Biochemist: The target is single-stranded DNA-binding protein from Acinetobacter: MANLNRVTVMGVLGRDPETKQFPNGGSITTFSVATSEHWKDKTTGERKQATEWHRITTNNRLAEIASKYLKKGGKVYIEGSLRTRKWKDQSGSDREVTEIKADELQLL

The starting binder is a 90-residue minibinder: GESDFEEFEAYAEELSDEELLAMIKLTYRILEALARELREAMRELGESSDPETARELRRRIRELRRWAREVRIKLRMIIRELRRQRRERQ

Predicted complex (target, then binder):
């Protein structure tokens, strides 16, 4: 069965990345990338803007690059796939987040 | 600014020639994506009758052109670094 799970985002980091090391020698670096859309509201005539925050995960070599070179305010181009992660928070509530697992990263 | 290009140069110097080659291919995809966004913004500007929308589109076009110029500079930096590494290996 053929399928496709690909995303491309290009935008700006809102915070410095965070990195975690694993006992088995792997690492993950995470960060968020903002993209913005602007439009005119048909009803009110007002200019509107919306910002979407994309959570990016990078592993191993890409995690090293992201940790070293990406910073708040930096621009980045990402290719990857969507992944949904689930957990329970401290209050016991079910939480889930959709992340982009990056397989290509370019500093802009 | 100039600090962005200095940082990019340091980053490129840490990459293997295989990684630099992959970056060249990726950078062409980025330029293609920017070209598509630019063509769409120009098409929308040509169809626009609202002055505020036209101003916003012109601003977006200027930003896309600036990004493309910066990416082309970075592409040349990547190619220069790849050539330098290959000369050192010979």

What is the site like?

Structural biologist: The target offers a helix bearing R61, I65, K68 and Y69, strands bearing M10, K75, Y77, E79 and D103 to L107, and the terminal L108. All structures and outcomes here are computed, with each substitution's effect inferred from a predicted interface rather than measured.

Biochemist: Take E14S/L26Q/I30M/E52K. Binder E14, in helix 1, pairs with target K68 and hydrogen-bonds to Y69. L26 and I30, in helix 2, cover Y77 and Q106, and E52, in helix 3, meets R47.

Structural biologist: Predicted affinity is far lower, and the binder cannot be placed reliably. Losing a salt bridge, disturbing nonpolar packing and putting lysine near arginine could all contribute.

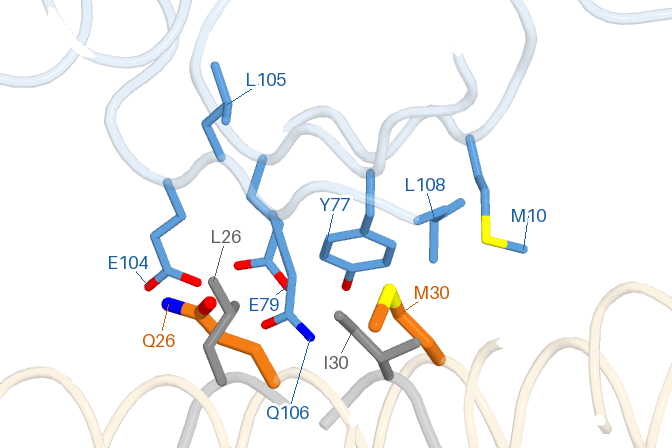
L26Q and I30M near target Y77, E104 and Q106, with old side chains gray, new ones orange and target residues blue. The close-ups each come from a single predicted structure, whose polar contacts are dashed; only those that persist from model to model count as bonds in the text.

Biochemist: What about E14R alone, replacing that partner of K68 and Y69?

Structural biologist: It gives lower predicted affinity. Arginine still hydrogen-bonds to Y69, but sits close to K68, so attraction probably becomes repulsion.

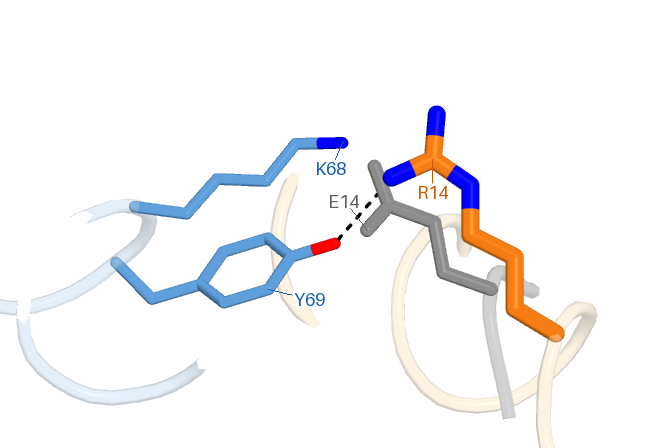
E14R beside target K68 and Y69.

Biochemist: And E7Y/T27S? In helix 1, E7 forms a salt bridge with target K71; in helix 2, T27 hydrogen-bonds to Q106.

Structural biologist: Predicted affinity is essentially unchanged, so the start remains the current lead. Serine keeps the Q106 bond. Tyrosine touches Y69 and L107 and bonds to the backbone of K68 and Y69, perhaps offsetting the lost bridge.

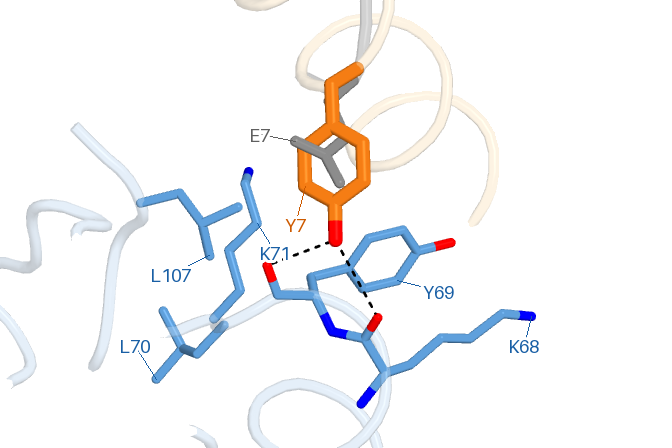
E7Y with target K68, Y69, K71 and L107.

Biochemist: E14I/E56L replaces K68's partner and a helix 3 glutamate that touches target H38 and pairs with R47.

Structural biologist: Here predicted affinity is lower. I14 rests against Y69, its backbone bonding to R61, and L56 touches R47. Both salt bridges are gone, and either loss could be responsible.

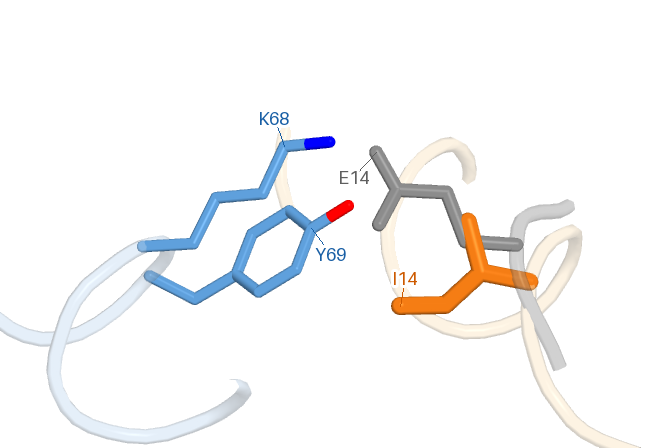
E14I next to target K68 and Y69.

Biochemist: How does E7I/R29E/L34R/E56S fare? E7 and E56 pair with target K71 and R47. In helix 2, R29 pairs with E79 and L34 lies against M10.

Structural biologist: Much lower predicted affinity, with no dependable binding arrangement. Plausibly, acid facing E79 and charge facing nonpolar M10 compound the lost bridges.

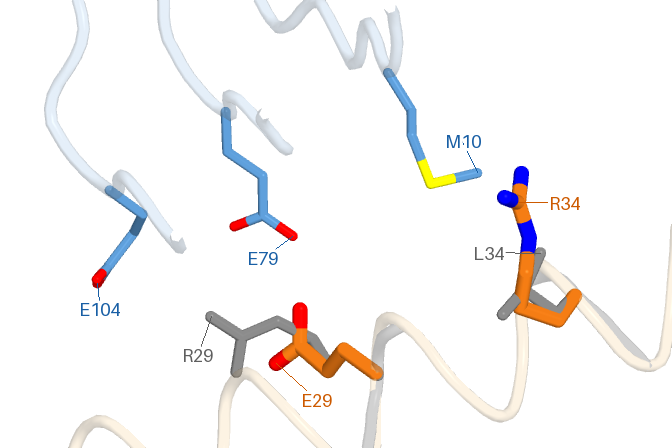
R29E and L34R, overlaid on the earlier design's pose, with target M10, E79 and E104.

Biochemist: E7R/E14D changes the helix 1 partners of target K71 and K68.

Structural biologist: Predicted affinity is higher, making this the current lead. D14 keeps the K68 bridge and Y69 bond and adds a backbone bond to R61, though it nears acidic E64. R7 lies along Y69 and K71 despite the like charge, and binder Y11 gains a bond to Q106. Helix 1 may sit better, but neither substitution can be credited alone.

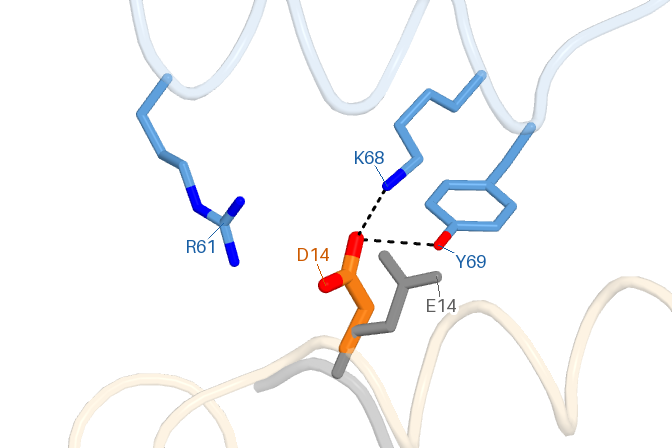
E14D with target R61, K68 and Y69.

Biochemist: Consider E19D/L34R/D50E/E52D. E19, in helix 2, pairs with target R61, and L34 meets M10. Loop residue D50 grazes K40 and R47, and E52 touches R47.

Structural biologist: This candidate's predicted affinity is far lower. None of the new acids holds a stable contact, and R34 only brushes M10. New contacts from binder I30 to M10 and E44 to R47 accompany losses at Q106 and R47. Aspartate may be too short for R61, and arginine too polar for M10.

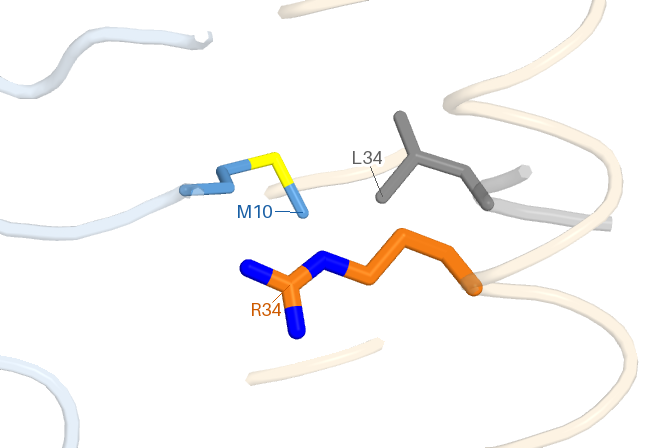
L34R beside target M10.

Biochemist: And E19Q/M23T, changing R61's partner and a helix 2 methionine lying against target Q106?

Structural biologist: Again predicted affinity is much lower. Q19 touches R61 without a salt bridge, T23 hardly reaches Q106, and the Y11–Q106 and D14–R61 bonds disappear. Charge and reach may both matter.

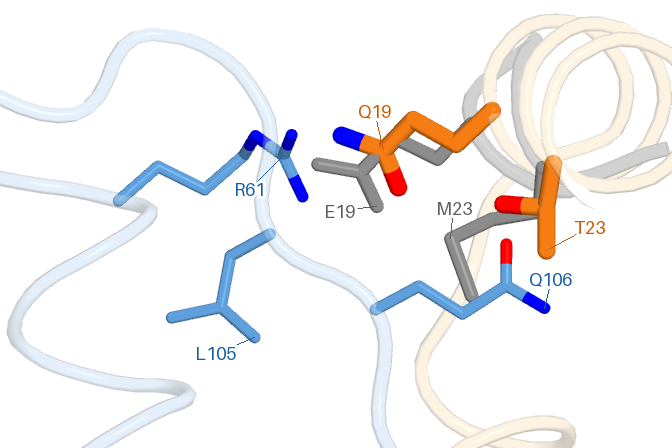
E19Q and M23T with target R61 and Q106.

Biochemist: What of Y11M/E70Q? Y11, in helix 1, contacts target I65, Y69 and L107 and bonds to Q106. E70, in helix 3, pairs with K75.

Structural biologist: With higher predicted affinity, it becomes the current lead. M11 keeps the nonpolar contacts without the bond, Q70 has no lasting contact, and binder R29 gains a bridge to E104. Flexible methionine may fit that patch better, though its effect is not isolated.

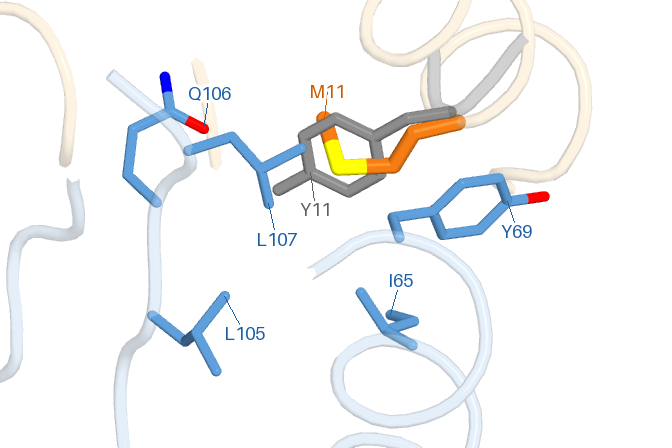
Y11M among target I65, Y69, Q106 and L107.

Biochemist: D4V alters a helix 1 residue with no consistent target contact.

Structural biologist: Predicted affinity stays about level, and the lead stands. Valine just skims target L108, probably too lightly to matter.

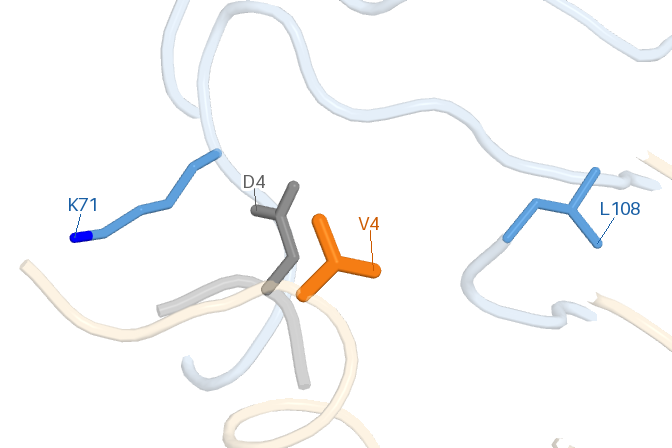
D4V near target K71 and L108.

Biochemist: And K74Q? That helix 3 lysine touches target L108 and bonds to its backbone.

Structural biologist: There is no appreciable change in predicted affinity, so it is not kept. Glutamine still touches L108 but bonds to the backbone of L107, while binder L26 loses Q106. One hydrogen bond seems to stand in for another.

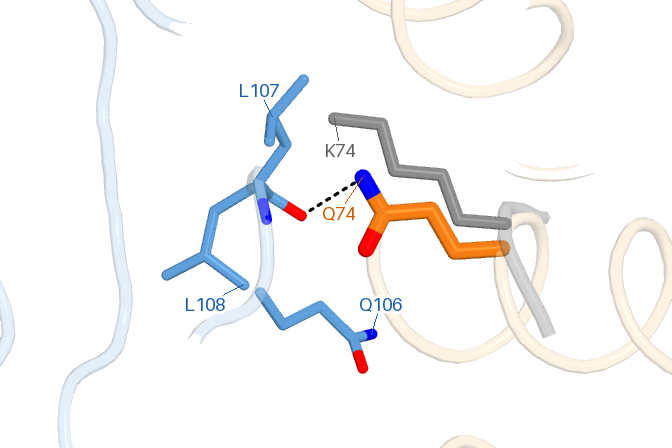
K74Q with target Q106, L107 and L108.

Biochemist: Now M11R/L15E/R29H/K74E. M11 and loop residue L15 both contact target I65, R29 pairs with E79 and E104, and K74 bonds to L108.

Structural biologist: Predicted affinity is far lower, and the placement is uncertain. Likely liabilities include charges on the nonpolar I65 patch, the loss of R29's bridges, and acid near the target's C-terminus.

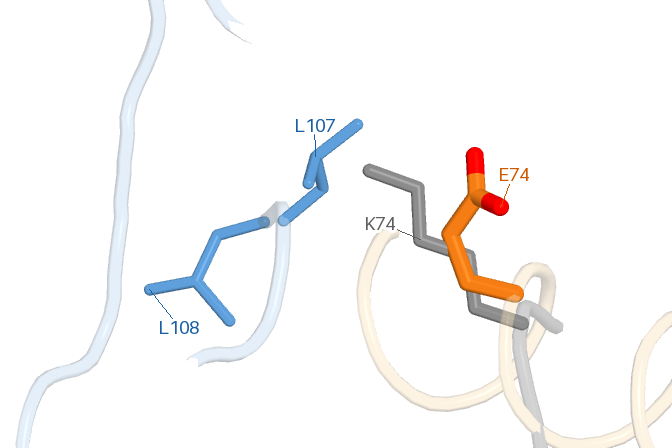
K74E, overlaid on the earlier design's pose, near target L107 and L108.

Biochemist: What about R7L/D14S/E19L/L26F? R7 touches target Y69 and K71, D14 and E19 pair with K68 and R61, and L26 covers Y77.

Structural biologist: No trustworthy complex emerges, and predicted affinity is much lower. Both acids facing the target helix are removed, and phenylalanine may crowd the strands, but these causes cannot be separated.

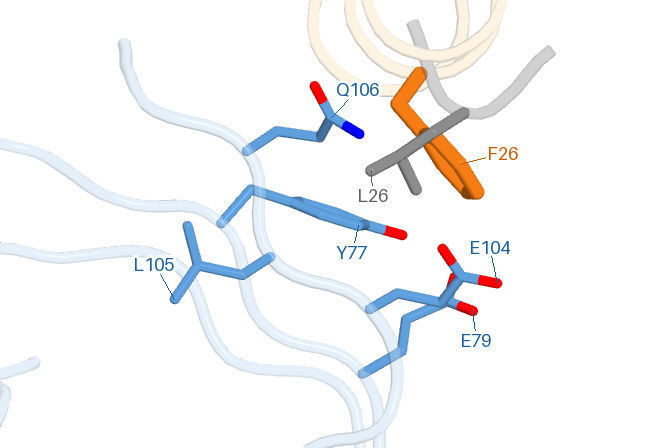
L26F with target Y77, E79, E104 and Q106.

Biochemist: Take D4V/A22R/G46A/K74Q. D4 and the helix 2 residues A22 and G46 have no stable contacts, while K74 bonds to target L108.

Structural biologist: Predicted affinity is higher, and this is now the current lead. R22 pairs with E104 and bonds to the backbone of D103. V4 meets L108, Q74 bonds to L107's backbone, and A46 contacts nothing; L26 loses Q106 and I30 loses L108. Since D4V and K74Q were each neutral alone, R22 is a plausible contributor, though helix stabilization by alanine or a combined effect is possible.

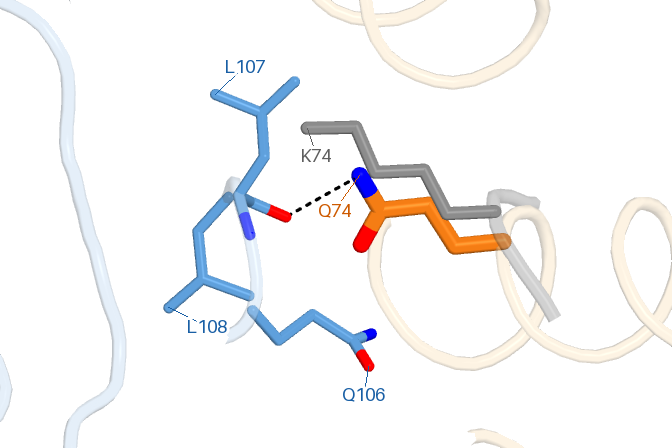
K74Q beside target Q106, L107 and L108.

Biochemist: W67L replaces a helix 3 tryptophan resting against target M10 and K75.

Structural biologist: The result is higher predicted affinity, so it joins the current lead. Leucine touches the same residues, so the contacts do not explain the gain; a smaller side chain may simply fit more easily.

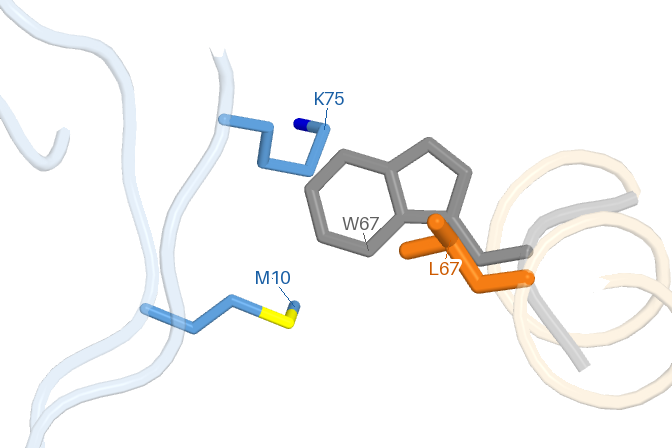
W67L with target M10 and K75.

Biochemist: And T27N/Q74D? T27 bonds to target Q106, and Q74 to the backbone of L107.

Structural biologist: Predicted affinity is lower, so both are dropped. N27 keeps its bond, but D74 only grazes Q106 and L107. Binder R7 gains a bond to Y69's backbone while D14 loses its packing there. Aspartate is shorter and cannot donate a hydrogen bond, a likely cause, though asparagine may contribute.

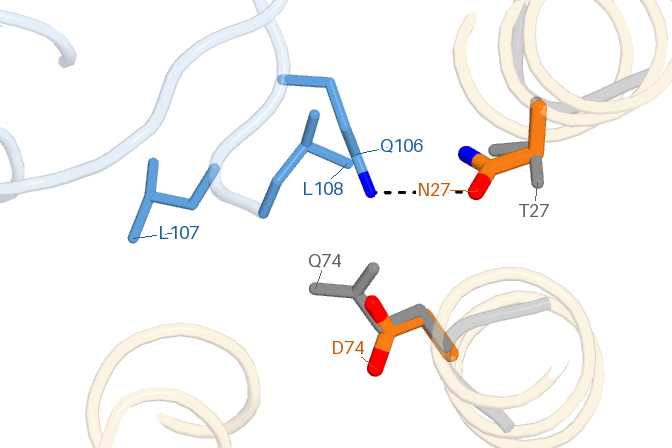
Q74D and T27N with target Q106, L107 and L108.

Biochemist: Which design is best overall?

Structural biologist: The one carrying D4V/E7R/Y11M/E14D/A22R/G46A/W67L/E70Q/K74Q, with a confidently modelled interface and far higher predicted affinity than the start: GESVFERFEAMAEDLSDEELLRMIKLTYRILEALARELREAMRELAESSDPETARELRRRIRELRRLARQVRIQLRMIIRELRRQRRERQ

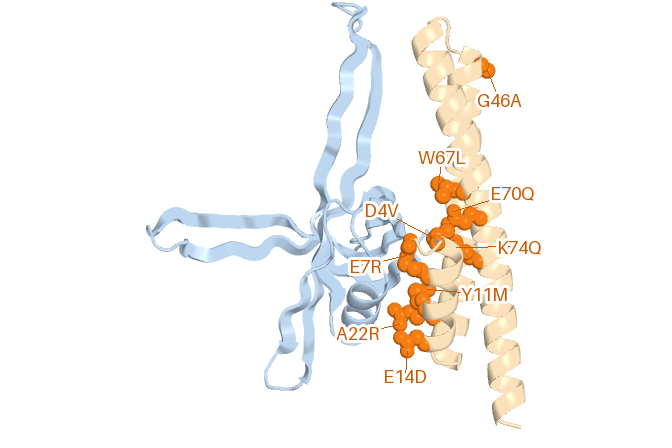
The final complex, with the target pale blue, the binder pale orange and side chains differing from the start as orange spheres.

Biochemist: So what does this target want?

Structural biologist: The predictions favor nonpolar packing bordered by complementary charges. Binder F8, M11 and L15 cover the target's I65, Y69 and L107 patch; M23, L26 and I30 cover Y77 and Q106; and leucines at 34 and 67 meet M10. Acids suit position 14, facing K68, and position 19, where glutamate reaches R61. Arginines at 22 and 29 match E104 and E79, and hydrogen-bond donors suit 27 and 74. Position 7 appears tolerant, and the bridge from 70 dispensable.

They disfavor positive charge at 14 and, on evidence from combined substitutions, charges at 11, 15 or 34, shortening or neutralizing E19, replacing R29, and acid at 74.